Side-chain replacements in a minibinder against a gammaproteobacterial lysozyme

The surface covered by the binder combined helices, short strands and loops rich in glycine and alanine, with both hydrophobic and charged side chains among them. It belonged to a lysozyme from Gammaproteobacteria, and the binder was a helical miniprotein of 65 residues. Every complex described here was a computer model, so the binding outcomes are predictions and not measurements.

Target sequence: MNLSEKGFELIKQFEGLRLHAYQCSANVWTIGYGHTAGVRSGDVISVEEADAFLRRDVADAERTINNAVSVSINQHQFDALVSFVFNLGAGNFRSSTLLKKLNAGDYAGAAGELLRWVNAGGQKLAGLERRREAEKMLFETPV

Starting binder sequence: LAEYLRQAAAADDDEQRRYVAEYDRYIQPGFPFLDPDSPLGNLTDEQAAELFRIARYLRRQLASR

Predicted complex (target, then binder):
Amino acid sequence: MNLSEKGFELIKQFEGLRLHAYQCSANVWTIGYGHTAGVRSGDVISVEEADAFLRRDVADAERTINNAVSVSINQHQFDALVSFVFNLGAGNFRSSTLLKKLNAGDYAGAAGELLRWVNAGGQKLAGLERRREAEKMLFETPV
Amino acid sequence: LAEYLRQAAAADDDEQRRYVAEYDRYIQPGFPFLDPDSPLGNLTDEQAAELFRIARYLRRQLASR
């Protein structure tokens, strides 16, 4: 499966867009929706180029979901999970109770597991909570 | 947090794997304690977004090798 436009809009909602290259606080050159590969000082891109970068940058998350999920999922469920993996990483997804519940056919339980991923360092973050809620809403929306 | 992220971005592969592992623990549900001295403690939403972007960068660096 591949990310739909709804999935792209979900990710864009939380990633922010920059058309001129900048250095993040780690001094990594960054552009578009958080794209870093090959970015140099002075780079300028169009919105269309930023979209193309994001399409490439979600490919690893798409592969992660396609390879790890052993049950049927609809497009909205796929899109929500790609957003989750893009944000939190494939390793956490592969070892998650979310994936275990999903592969056991417990779709409602898997949706509930999304809302547990709202912490950093034991502290709940409102931004993570909003992102997980948006992902759960999409996951539960009939196609 | 900035110094932690700069050190992680400049690290070799083995150190970057350790940074990613530490990050992955810190965001897990039920992480058992808050360490107020940790550079990952008491993050704002903006600081957390930065951490997630750099963690994604590090994962890509490691995967490309």
């Amino acid at each position: 499966m591949n990310l739909s436009e709804k999935g792209f809009e979900l990710i864009k909602q939380f990633e922010g867009l920059r058309l001129h290259a900048y250095q993040c606080s780690a001094n990594v050159w960054t552009i578009g929706y958080g794209h870093t590969a090959g970015v140099r000082s002075g780079d300028v891109i169009s919105v269309e180029e930023a979209d193309a970068f994001l399409r490439r940058d979600v490919a690893d998350a798409e592969r992660t979901i396609n390879n790890a999920v052993s049950v049927s999922i609809n497009q909205h469920q796929f899109d929500a999970l790609v957003s989750f993996v893009f944000n939190l990483g494939a390793g956490n997804f592969r070892s998650s109770t979310l994936l275990k519940k999903l592969n056991a056919g417990d779709y409602a339980g898997a949706a509930g597991e999304l809302l547990r991923w709202v912490n950093a360092g034991g502290q709940k973050l409102a931004g993570l909570e909003r992102r997980r809620e948006a992902e759960k809403m999409l996951f539960e929306t009939p196609v | 947090l900035a110094e932690y992220l700069r050190q992680a971005a400049a690290a070799d592969d083995d150190e970057q794997r350790r940074y990613v592992a530490e990050y992955d623990r810190y965001i897990q549900p039920g992480f058992p304690f808050l360490d107020p001295d940790s550079p990952l403690g008491n993050l704002t939403d903006e600081q957390a977004a930065e951490l997630f972007r750099i963690a994604r960068y590090l994962r890509r660096q490691l995967a490309s090798r």

Each candidate was made from the running best and compared with it. All replacements were in the binder.

Candidate 1. Y26A with I27M was predicted to be advantageous. In helix 2, binder position 26 kept its backbone hydrogen bond to target Gly121 but lost the tyrosine's packing there. Met27 lay against target Leu88 as the isoleucine had, and binder Phe52 gained contact with target Asn87. A smaller residue beside a more flexible one may have let the binder settle better, though neither was tested alone. This became the running best.

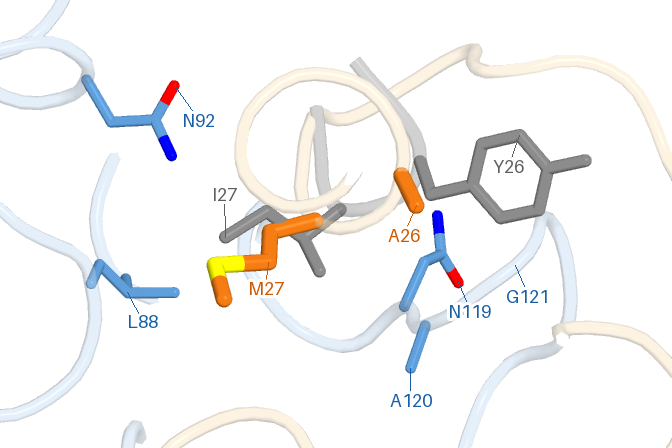
Y26A and I27M near target Leu88 and Gly121, with old side chains in gray, new ones in orange and target residues in blue. These views use one predicted model apiece and draw its polar contacts as dashes; only those that persist from model to model count as bonds in the text.

Candidate 2. D45E was predicted to be tolerated, with no real change. In helix 3, binder Asp45 had made a hydrogen bond to the backbone of target Gly127 and a salt bridge with target Arg130. The longer glutamate gave up the bridge, but rested on target Leu125 and bonded to the backbones of Ala126 and Gly127. The exchange appeared roughly even, and the running best kept aspartate.

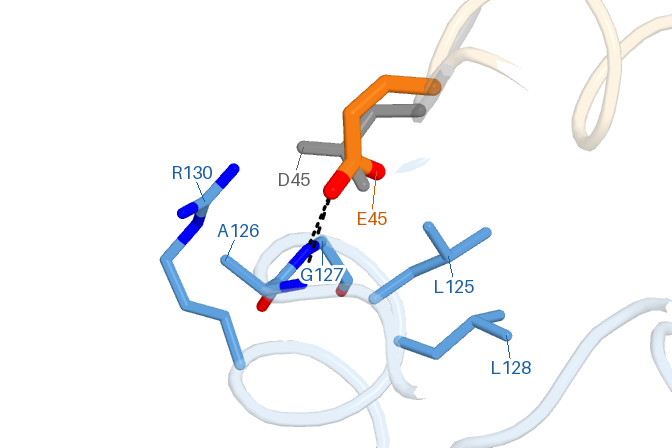
D45E beside target Leu125, Ala126, Gly127 and Arg130.

Candidate 3. The prediction for R56Y was that it would be damaging. Tyrosine preserved this helix 3 position's contact with target Phe86 but, being uncharged, could not form the salt bridge to target Glu15. New bridges from binder Arg60 to target Asp57 and Asp60 did not compensate, which suggests that the pairing with Glu15 was particularly valuable. Binder Arg56 stayed.

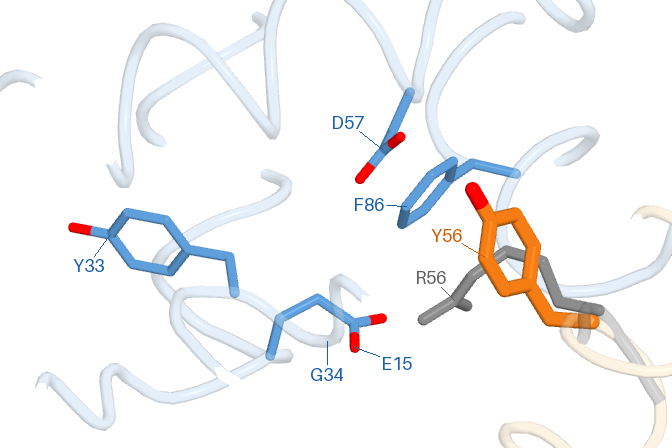
R56Y with target Glu15, Asp57 and Phe86.

Candidate 4. Together, D45S and R60A were predicted to be damaging. Binder Ser45 only grazed target Gly127, losing the hydrogen bond there and the bridge to target Arg130. Farther along helix 3, Ala60 lost the arginine's hold on target Asp57. Both replacements removed polar contacts, so either could have been responsible, and neither was kept.

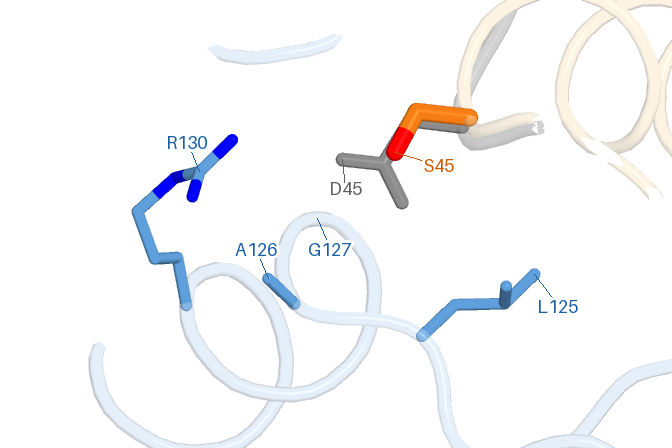
D45S near target Gly127 and Arg130.

Candidate 5. L34V with R56P was predicted to be severely damaging. Binder Leu34, in a loop, had rested on target Gly121, while Arg56 had engaged target Glu15 and Phe86. The variant could not be placed reliably on the target, leaving its contacts unknown. Proline removes the charge and tends to disrupt a helix, making it a plausible but unproven cause. The pair was discarded.

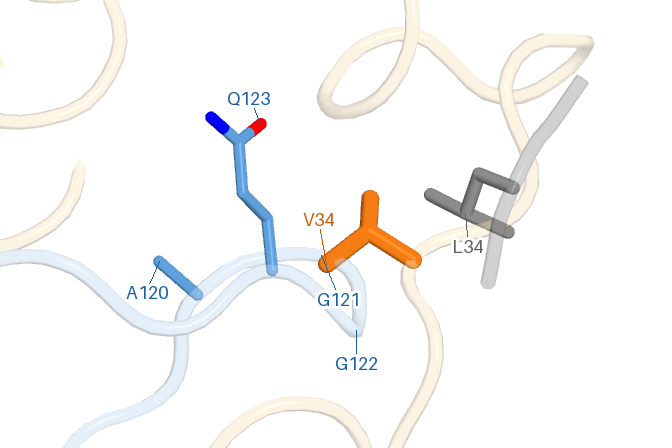
L34V, superimposed on the earlier design's pose, near target Ala120, Gly121 and Gly122.

Candidate 6. Combining L43S and A48W was predicted to be highly damaging. Binder loop residue 43 lost its backbone hydrogen bond to target Gln123. In helix 3, Trp48 pressed against target Ala120, Gly121 and Leu125, a surface alanine had hardly reached, while binder Asp45 lost its bonds to target Gly127 and Arg130. The large ring may have displaced its neighbors, gaining packing at the cost of polar contacts. The running best stood.

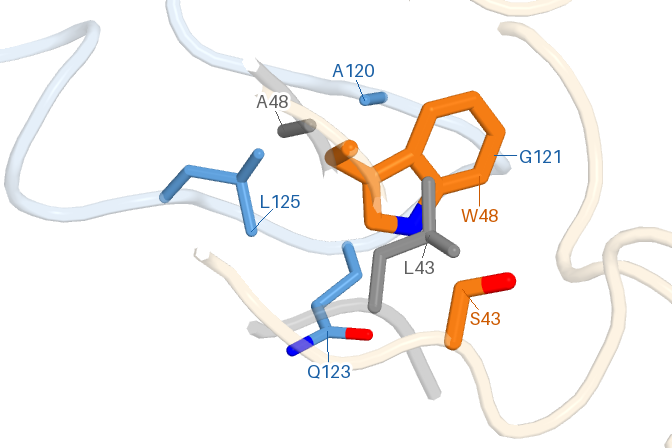
A48W and L43S with target Ala120, Gly121, Gln123 and Leu125.

Candidate 7. A26R plus L34K was predicted to be damaging. Binder Arg26 made the same backbone hydrogen bond to target Gly121 as alanine, and its side chain added no contact. Lys34 found no lasting partner, whereas leucine had covered that same glycine. Losing this nonpolar cover is a reasonable explanation, although the added positive charges may also have mattered. Neither replacement went forward.

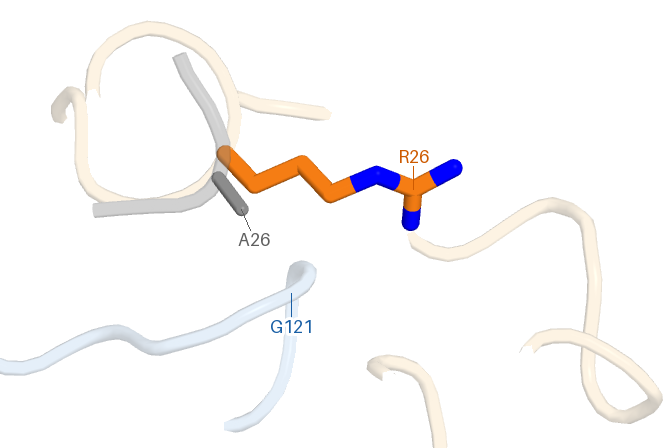
A26R beside target Gly121.

Candidate 8. E50S came out as tolerated, leaving predicted binding about the same. Binder Glu50, in helix 3, had hydrogen bonded to the side chain and backbone of target Ser25, which the shorter serine scarcely reached. Those bonds apparently contributed little net benefit, as can happen when water serves polar groups equally well. The running best retained glutamate.

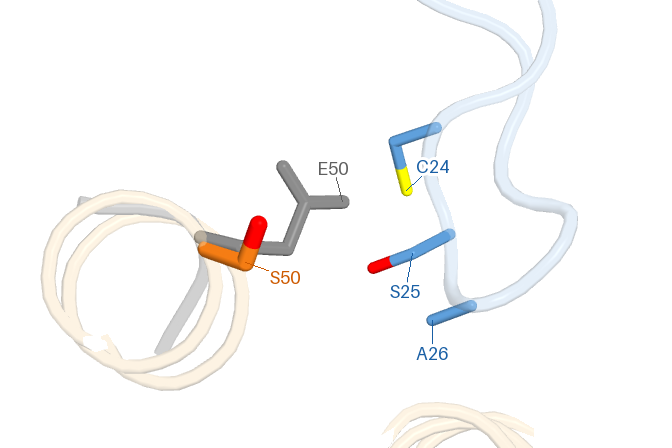
E50S near target Cys24, Ser25 and Ala26.

Candidate 9. The loop replacements Q28A and L34G were predicted to be damaging. Binder Ala28 still lay against target Trp117 but lacked the amide that had bonded to target Asn92. Gly34 merely brushed target Gly121 and Gly122, and the bridge from binder Asp45 to target Arg130 also disappeared. Lost contacts or a looser loop could explain the result, and the pair was dropped.

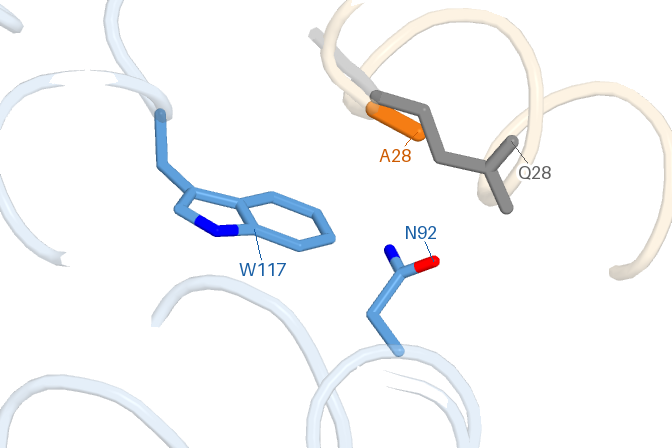
Q28A with target Asn92 and Trp117.

Candidate 10. A9V together with G41R was predicted to be advantageous. In helix 1, binder Val9 packed against target Val28, which alanine had only skimmed, while Arg41, in a loop, made glancing contact with target Gly121. Binder Arg6 lost its packing with target Asn27, as did binder Phe31 with target Gly121. The hydrophobic fit between the valines offers an explanation, but its share was not isolated. Both replacements entered the running best.

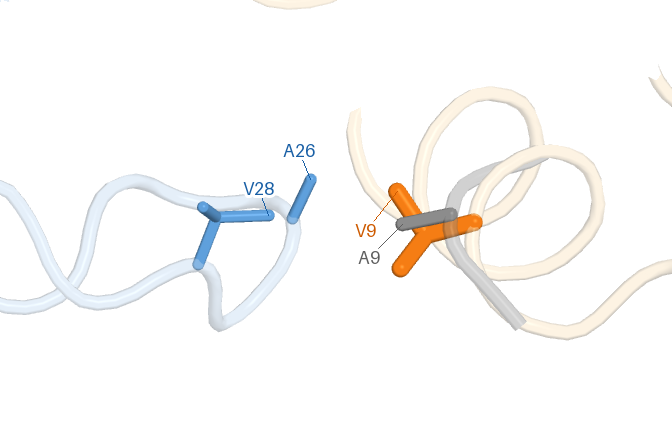
A9V beside target Ala26 and Val28.

Candidate 11. Pairing E50V with R60W was predicted to be damaging. Binder Val50 lost the hydrogen bonds to target Ser25, and Trp60 lay against target Ala37 instead of bonding to target Asp57. New bonds from binder Arg53 to target Glu15 and Tyr22 did not rescue it. Since serine had been tolerated at position 50, suspicion falls more on losing Arg60, though valine also suits helices poorly. Neither was adopted.

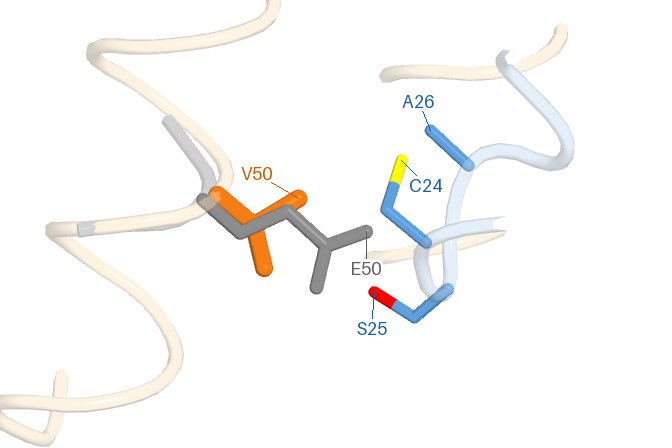
E50V near target Cys24, Ser25 and Ala26.

Candidate 12. P29I with D45E was predicted to be damaging. Binder Ile29 contacted target Arg116 and Trp117 as proline had, and Glu45 repeated its contacts from candidate 2, so the contacts did not explain the decline. D45E alone had been tolerated in an earlier background, which points tentatively to proline's role in shaping the binder loop. The running best was unchanged.

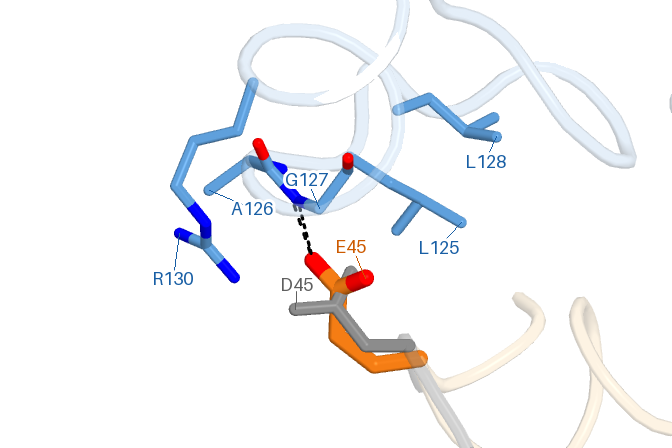
D45E with target Leu125, Ala126 and Gly127.

Candidate 13. R6W and A48F were jointly predicted to be severely damaging. In helix 1, binder Trp6 lost the arginine's hydrogen bond to the backbone of target Ser25. Phe48 reached target Leu125, but binder Phe52 came away from target Leu88 and Ala120. As in candidate 6, an aromatic residue at position 48 coincided with a neighbor losing contacts, suggesting crowding, though each case included another replacement. Both were set aside.

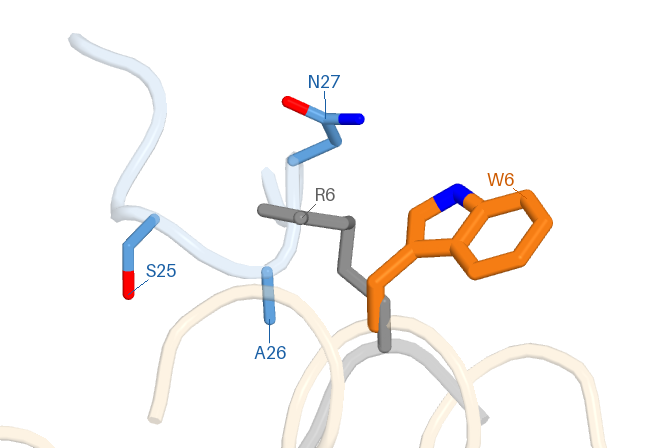
R6W beside target Ser25, Ala26 and Asn27.

Candidate 14. On its own, Y23M was predicted to be advantageous. Neither tyrosine nor methionine at this helix 2 position made persistent contact with the target, so direct contacts gave no explanation. An effect on the binder's own packing or helix stability is possible. Met23 joined the running best.

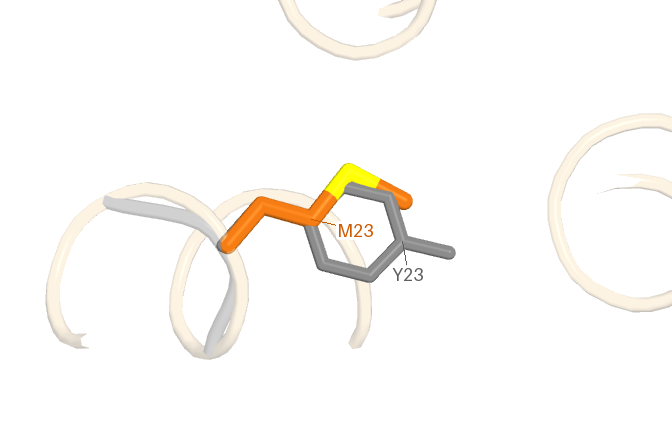
Y23M in the binder, with no target residue near enough to be drawn.

Candidate 15. V9W with D24L was predicted to be damaging. Binder Trp9 still touched target Val28, and Leu24, in helix 2, preserved the packing and backbone hydrogen bond with target Asn92. Although some contacts formed elsewhere, binder Ile54 and Tyr57 left target Ala26 and Val28, respectively, and binder Arg56 lost its hydrogen bond to target Phe86. Tryptophan may have crowded helix 3, but a cost from leucine cannot be excluded. The pair was not kept.

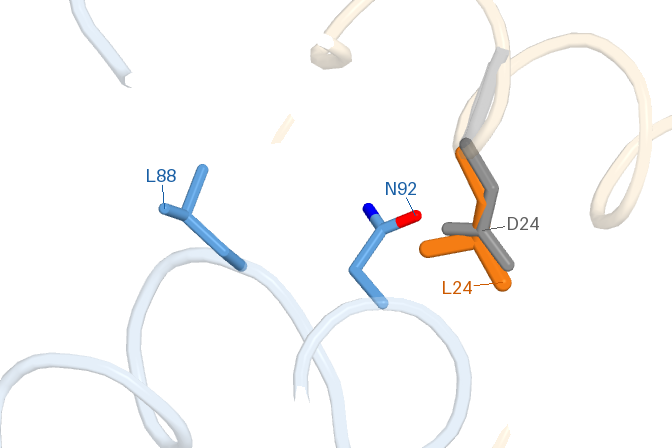
D24L near target Leu88 and Asn92.

Candidate 16. For E50L with R56E, the predicted effect was strongly damaging. Binder Glu50 had bonded to target Ser25, and Arg56 to target Glu15 and Phe86, but no dependable arrangement emerged for the variant. Charge reversal at position 56 would put an acid opposite target Glu15, so repulsion is a likely contributor, consistent with candidate 3. The running best remained in place.

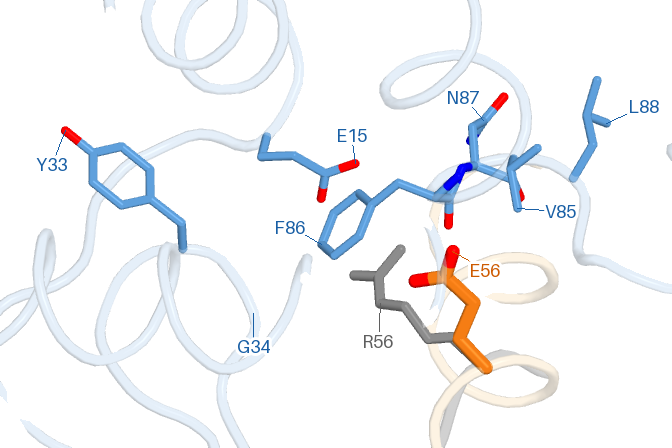
R56E, superimposed on the earlier design's pose, near target Glu15 and Phe86.

The best design overall was candidate 14, carrying A9V, Y23M, Y26A, I27M and G41R. Its predicted binding was far better than that of the starting design.

Final binder sequence: LAEYLRQAVAADDDEQRRYVAEMDRAMQPGFPFLDPDSPLRNLTDEQAAELFRIARYLRRQLASR

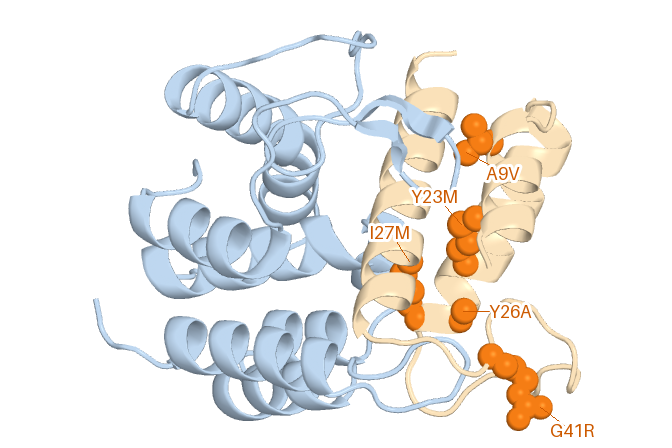
The final complex, with the target in pale blue, the binder in pale orange and side chains that differ from the start as orange spheres.

The predictions favored a binder whose helix 3 met the target's charges. The clearest case was Arg56 opposite target Glu15, as every candidate that replaced it fared worse. Paired replacements also supported Arg60 near target Asp57 and an acid at position 45, where aspartate or glutamate could reach the backbone of target Gly127. Position 50 was less demanding and accepted serine.

For packing, the favored design used moderately sized nonpolar side chains: Val9 on target Val28, Met27 on target Leu88 and Leu34 on target Gly121. Alanine sufficed for the backbone bond at position 26, and methionine was preferred to tyrosine at position 23, away from the target. Binder Phe52, Ile54 and Tyr57 also carried the modeled interface but were never varied. Evidence from pairs favored keeping binder Arg6, Gln28, Pro29 and Leu43 against the target's loops and Asn92.

The predictions argued most firmly against removing the positive charge at binder position 56. More tentatively, they disfavored aromatic bulk at positions 48 and 9 and any loss of the leucine at position 34.